Side-chain replacements in an antibody Fv against a DNA methyltransferase

The target is a DNA methyltransferase from Actinomycetota, or possibly one domain of it: MRDPSVRDERVLAVVSLVPPGNLVSYGDIAELLGECGFSCTARQVARALSEFGSSVPWWRVVQSGGTLAEQVLARARESLAAEGVVTDGRRVDLKGRRWHPDLDEVRAALAGSGLL

The starting antibody Fv: VH: EVQLVESGGGLVQPGGSLRLSCAASGFTFSDYFMNWVRQAPGKGLEWVGEILNKRHGYTTHYAESVKGRFTISRDDSKNSLYLQMNSLKTEDTAVYYCARAEFDGDGGYDENSYFQPWGQGTTVTVSS VL: DIVMTQTPLSLSVTPGQPASISCKSSQSLNLIGFPPQLNWVLQKPGQSPQRLIYEASNRDSGVPDRFSGSGSGTDFTLKISRVEAEDVGVYYCMQYLDLTTFGQGTKLEIK

This is the structural model for those sequences.
Amino acid sequence: MRDPSVRDERVLAVVSLVPPGNLVSYGDIAELLGECGFSCTARQVARALSEFGSSVPWWRVVQSGGTLAEQVLARARESLAAEGVVTDGRRVDLKGRRWHPDLDEVRAALAGSGLL
Amino acid sequence: EVQLVESGGGLVQPGGSLRLSCAASGFTFSDYFMNWVRQAPGKGLEWVGEILNKRHGYTTHYAESVKGRFTISRDDSKNSLYLQMNSLKTEDTAVYYCARAEFDGDGGYDENSYFQPWGQGTTVTVSS
Amino acid sequence: DIVMTQTPLSLSVTPGQPASISCKSSQSLNLIGFPPQLNWVLQKPGQSPQRLIYEASNRDSGVPDRFSGSGSGTDFTLKISRVEAEDVGVYYCMQYLDLTTFGQGTKLEIK
């Protein structure tokens, strides 16, 4: 078991901002961090969520095509349904529910958590 | 057909320099991160380093054994990956392979692209 | 770095008999929303490496169904149900969760 890095903590902080009923891709989170000046890849986002994401809305983060992986499908579907997000097999409407935050709001959240 | 072709290997003396090239075809090169891997004679496979794509500022990472001596670069307009090797040591003698890594493009499904296909490699021999 | 440990490092098998290779990682290779981030690679004598299995359990095109991969977390296995002469070579597991690292390799030979 490893301790979370500063990058892991930044990922968790940004994912925590995604509102109920909204969706993002792993790449969207990485791009938001990159626009804040912090290099991050989609796989690094997924890794942070896999290891440390139990307390954040990880089910709102999906693959870029709107797909959920089979091994998390049952858990994610339950949480998404509670937020009014319908799943069709392994797919969700990422396009229709995509979160588009104000970048200044993201920066403010990172600053407030000491993660600049 | 996805292809990677390494070139530029040869015989060089310790302390010398050599530049390897990798020509890519059959896929959208700029959408992928890229790796270099090497194999010393009679030894296993060893990761050398990676380079991310333009969206990630072409960030590079290196194995400790080559850090400070090797530099990875790419030219997306030429579908080419490069490895500049300086201060070469006899321990750097190996077959060098380039390899496709993470897909970071827009839209669509893509099969897992990590380390498929492999090219024939290019041989670097560092000897007095 | 994530350390990949293969056992055994060498395996001698009678043709037609099964073979099993273990790969253990120092950290979980699970990735939420994705299959485990582990591939198996075979290098036959005198050849370049080639991928056999991706994402722990998916066979590449053209790989015989006698090869199977399984596992998750830190424990992964490659099985060959009936070893054939063309299966000789060195098998590597590799992770691509955080940078890339390879196992030491397992040399498969025929008795």

The site comprises target residues Y26, A42, R43, A46, R47, L49, S50, E51 and W58 in helices, and C40, T41, Q63, S64, A69, Q71 and V72 in loops. Antibody residues are labelled heavy or light, and all others are the target's. Numbering runs sequentially along each chain. Every statement about binding rests on a predicted interface score, and the structures too are computed rather than measured.

At the start, CDR-L1 lies across Y26, A46, L49, S50 and W58. Heavy E102 forms a salt bridge with R43, and light D98 with R47. This design is the current lead until a mutant surpasses it.

Heavy F33L/Y114W is predicted to bind more weakly and is set aside. In the current lead, heavy F33 rests on T41, while heavy Y114 lies against R43 and hydrogen-bonds to it. The mutant cannot be placed reliably on the target, so its contacts offer no explanation.

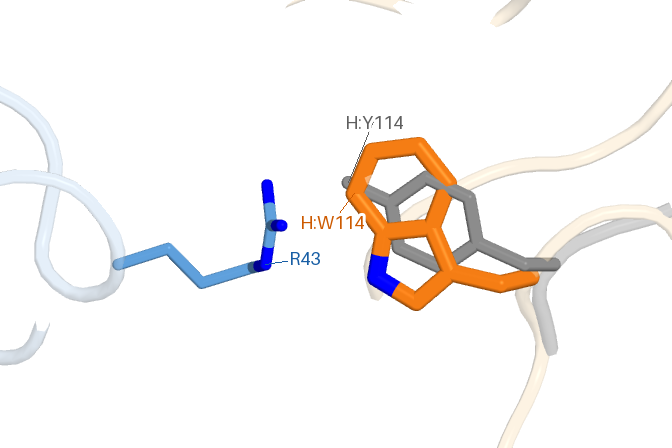
Heavy Y114W near target R43, with the mutant laid onto the earlier pose, the old side chain gray, the new one orange and target residues blue. These views use one predicted model apiece and draw its polar contacts as dashes; some don't hold up in repeat predictions, and the text doesn't count them.

Light L97Y is far superior by the score and becomes the current lead. The leucine, in CDR-L3, offers a backbone hydrogen bond to R43. Tyrosine instead lies against R47 and E51 and hydrogen-bonds to E51. A ring with a polar tip probably suits these long, charged side chains, since it can cover their carbon stems and still bond to a charged end.

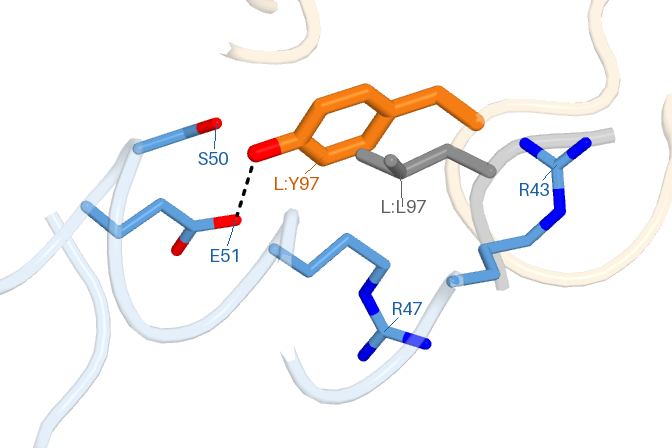
Light L97Y with target R43, R47, S50 and E51.

Light Y96M leaves predicted binding about the same and is not kept. Both residues hydrogen-bond to R43 through the backbone, which may explain why this CDR-L3 position accepts either.

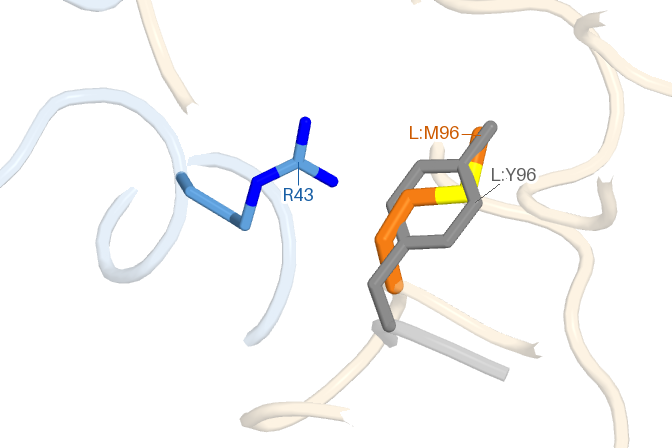
Light Y96M with target R43.

Heavy E111P is predicted to bind more tightly and is carried forward. The glutamate has no stable target contact, and proline only grazes R43. The larger change is elsewhere in CDR-H3: heavy Y114 lets go of R43, while heavy Y109 settles against A42 and R43 and hydrogen-bonds to the arginine. Proline restricts the backbone, so it may act by favoring a different loop shape.

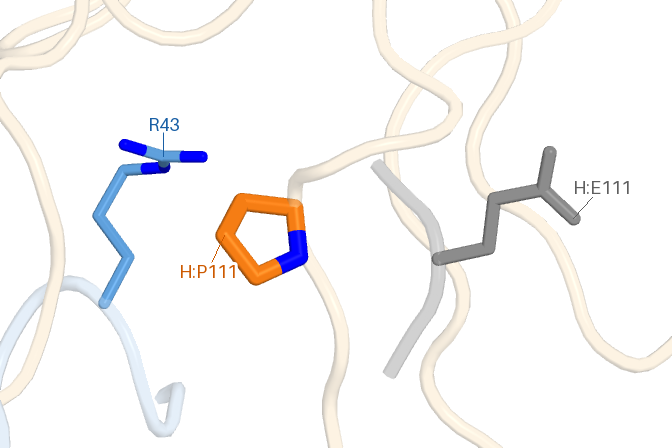
Heavy E111P near target R43, with the old binder laid onto the new pose.

With heavy L52I/light F34I, predicted binding is far weaker, and the current lead stands. Heavy L52, in CDR-H2, only brushes T41, and isoleucine there has no lasting contact. Light F34 lies against Y26, A46 and Q63, with a backbone hydrogen bond to Q71; its replacement keeps only A46. Heavy Y109 also loses part of its hold. Removing the ring is a plausible cause, though the two replacements are not separated.

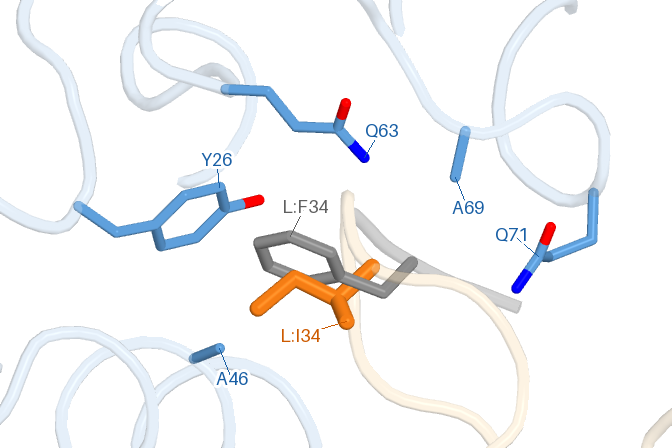
Light F34I with target Y26, A46, Q63 and Q71.

Heavy L52Y is about level by the score and is not adopted. Tyrosine makes fuller contact with T41 than leucine does, but extra contact here appears to be worth little.

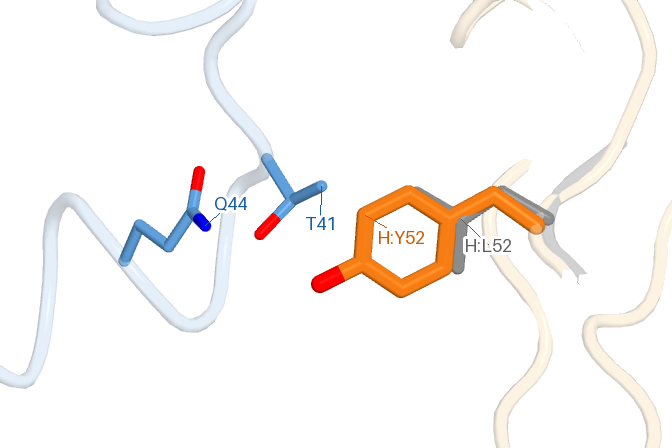
Heavy L52Y with target T41 and Q44.

Heavy Y109F/light P35D is superior by the score, and both replacements enter the current lead. Heavy F109 stays against A42 and R43 without the tyrosine's hydrogen bond, suggesting that the ring is sufficient. Light P35 grazes Q71, whereas the aspartate has no settled partner. Heavy E102 gains packing against R43 and light I32 against V72, while light I32 and light F34 leave A46. Neither replacement can be credited alone.

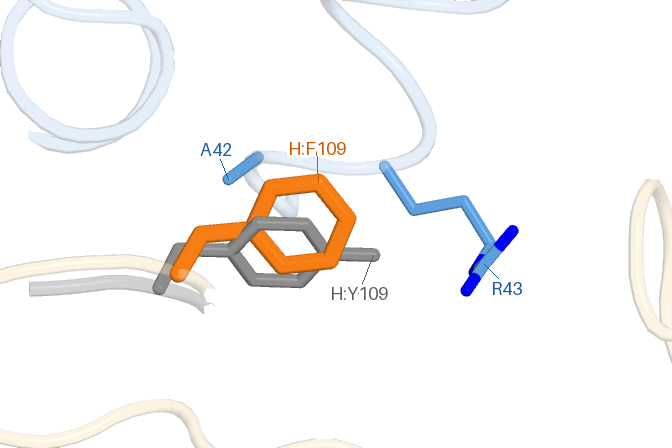
Heavy Y109F with target A42 and R43.

Heavy F109D/light I32P is predicted to bind far more weakly and is dropped. The aspartate leaves A42 and R43 for Q63 and S64, hydrogen-bonding to G27 and S64. Light I32 touches L49, S50, W58 and V72, and its backbone hydrogen-bonds to Y26 and S50; proline retains only packing against S50. Proline has no backbone NH and less reach, so it probably fits this largely hydrophobic patch poorly. Heavy D106 also approaches the like-charged E31, which may add to the cost.

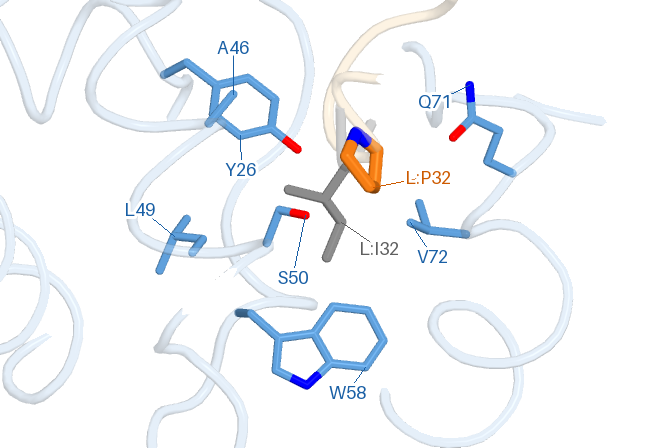
Light I32P with target Y26, L49, S50, W58 and V72.

Light I32L/Y97L is far inferior by the score, leaving the current lead in place. Light L32 preserves the backbone hydrogen bonds but loses V72. Light L97 still touches R47, but gives up a backbone hydrogen bond to it and all contact with E51. The bond from the light L31 backbone to Q71 also disappears. Either replacement could contribute.

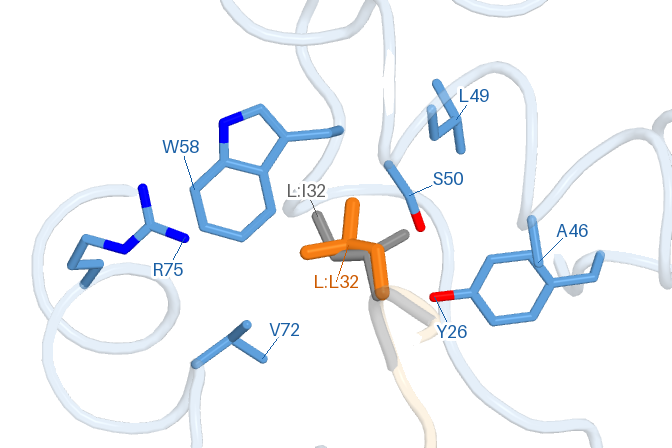
Light I32L with target Y26, L49, S50, W58 and V72.

Light G33H weakens predicted binding and is not kept. Histidine retains the glycine's backbone hydrogen bond to Q63, reaches Y26, W58 and V72, and hydrogen-bonds to the V61 backbone. Meanwhile, light I32 trades V72 for A46. The added contacts do not explain the result; crowding its neighbor or burying a polar ring may outweigh them.

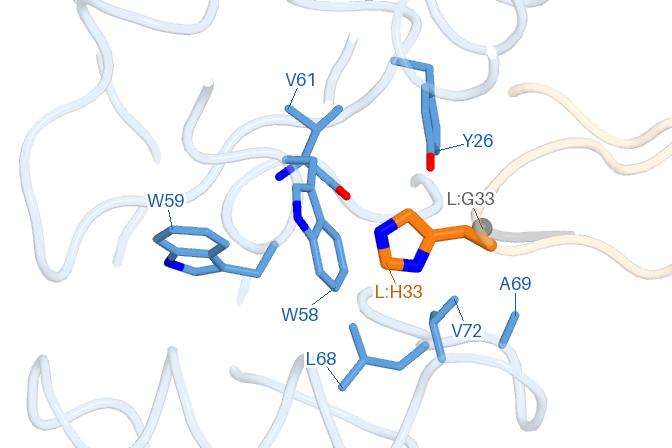
Light G33H with target Y26, W58, V61 and V72.

The light F34L mutant is inferior by the score and is set aside. Leucine keeps the Q63 contact and the backbone bond to Q71 but loses Y26, and light G33 no longer bonds to Q63. Isoleucine here also loses Y26, which suggests that an aromatic ring meets this tyrosine better than a smaller, branched side chain does.

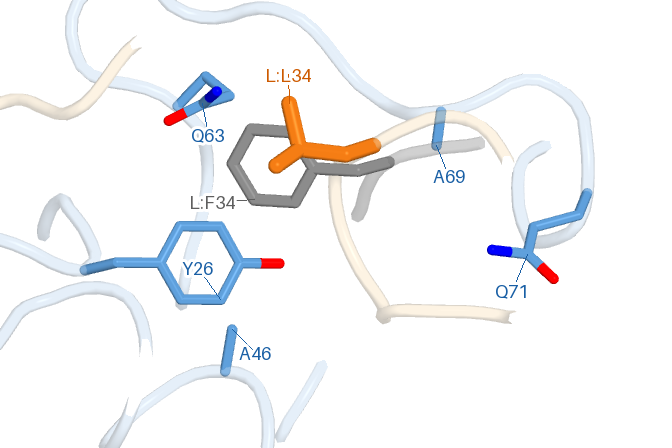
Light F34L with target Y26, Q63 and Q71.

Heavy F33M makes little difference to predicted binding, so phenylalanine stays. Methionine at this CDR-H1 position gives up T41, and light I32 slips off V72. Neither contact seems decisive by itself.

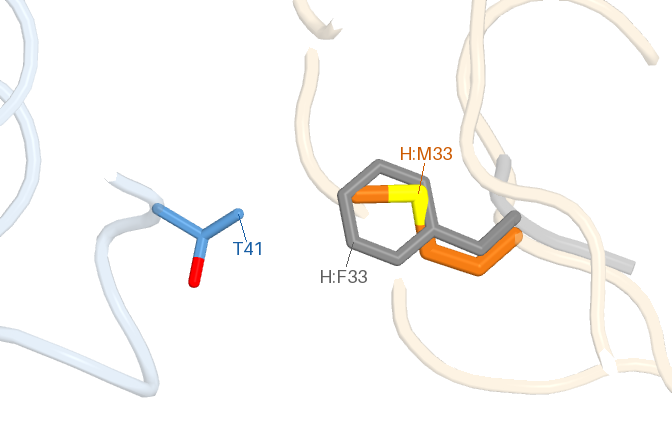
Heavy F33M with target T41.

Light Q27N roughly ties with the current lead by the score and is not adopted. This CDR-L1 glutamine only skims E51, so the shorter asparagine, which has no regular contact, probably has little to lose.

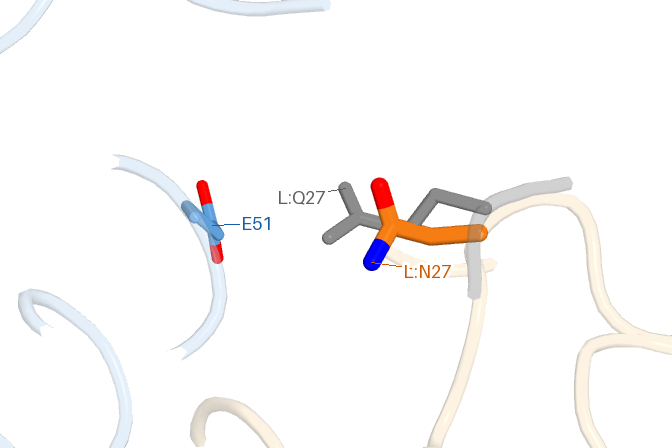
Light Q27N with target E51.

For heavy G108T/light L31D, the prediction is far weaker binding, and neither replacement is kept. Threonine rests on S64, which glycine hardly reaches. Light L31 spans A46 and R47; aspartate keeps A46 and the backbone bond to Q71 but loses R47, despite their opposite charges. New hydrogen bonds form elsewhere, yet heavy F109 leaves A42, light F34 loses its bond to Q71, and light Y97 stops packing against E51. A charge may be costly where leucine was packed, or the CDR-H3 glycine may be needed for loop shape.

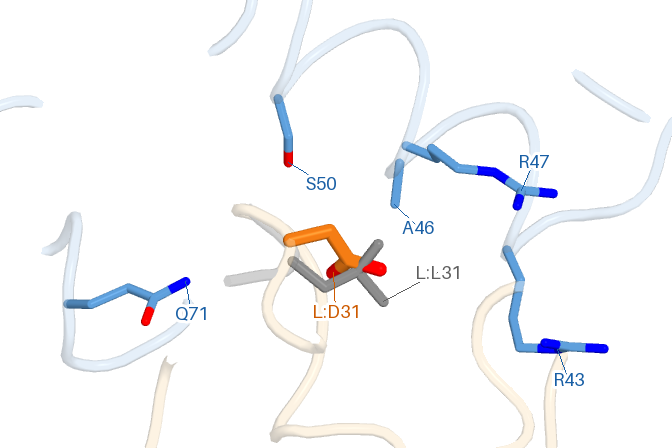
Light L31D with target A46, R47 and Q71.

Light Y97L alone is predicted to bind more weakly, so tyrosine remains. Leucine touches R47 but loses the backbone bond to it, along with the packing and hydrogen bond to E51. The decline is smaller than for light I32L/Y97L, implying that light I32L carries its own cost in that pair.

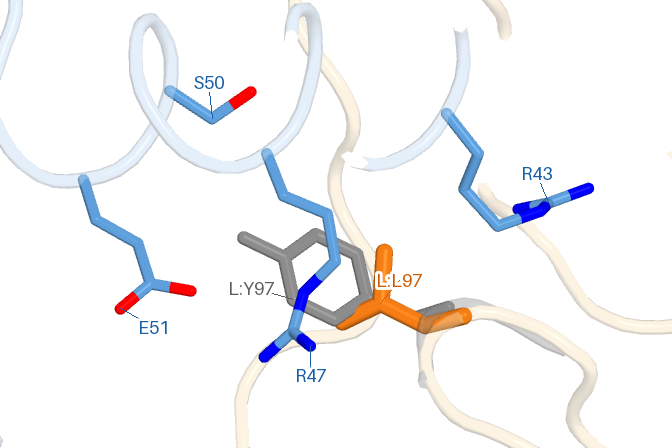
Light Y97L with target R43, R47, S50 and E51.

The best design overall carries heavy Y109F/E111P and light P35D/L97Y. It is far superior to the start by the score, and its interface is predicted with confidence.

Its sequence: VH: EVQLVESGGGLVQPGGSLRLSCAASGFTFSDYFMNWVRQAPGKGLEWVGEILNKRHGYTTHYAESVKGRFTISRDDSKNSLYLQMNSLKTEDTAVYYCARAEFDGDGGFDPNSYFQPWGQGTTVTVSS VL: DIVMTQTPLSLSVTPGQPASISCKSSQSLNLIGFDPQLNWVLQKPGQSPQRLIYEASNRDSGVPDRFSGSGSGTDFTLKISRVEAEDVGVYYCMQYYDLTTFGQGTKLEIK

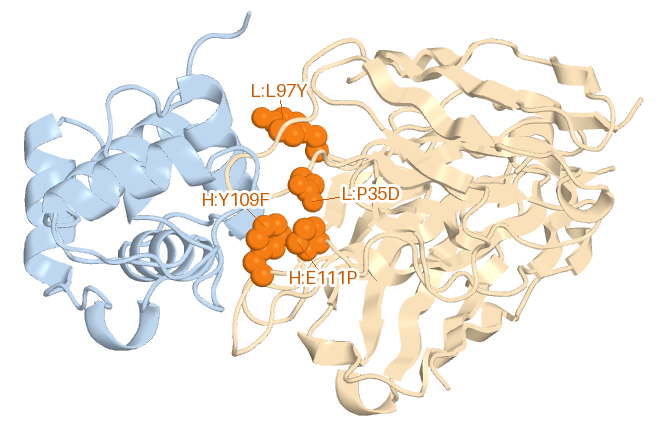
The whole final complex, with the target pale blue, the binder pale orange and side chains that differ from the start as orange spheres.

Against this target, the predictions favor a CDR-L1 that combines hydrophobic side chains with backbone hydrogen bonds: light L31 over A46 and R47, light I32 against L49, S50 and W58, a small light G33, and an aromatic light F34 against Y26. In CDR-L3, light Y97 against R47 and E51 is the best-supported single choice. In CDR-H3, they favor heavy P111, with the ring of heavy F109 over A42 and R43. The acidic heavy E102 and light D98 pair with R43 and R47, although no mutant tests them.

Heavy F33, heavy L52, light Q27 and light Y96 each tolerate a replacement without gain. The predictions argue against enlarging light G33 or exchanging the rings of light F34 and light Y97 for aliphatic side chains. On the less direct evidence of paired replacements, they also discourage aspartate at light 31 or heavy 109, and proline or even leucine at light 32.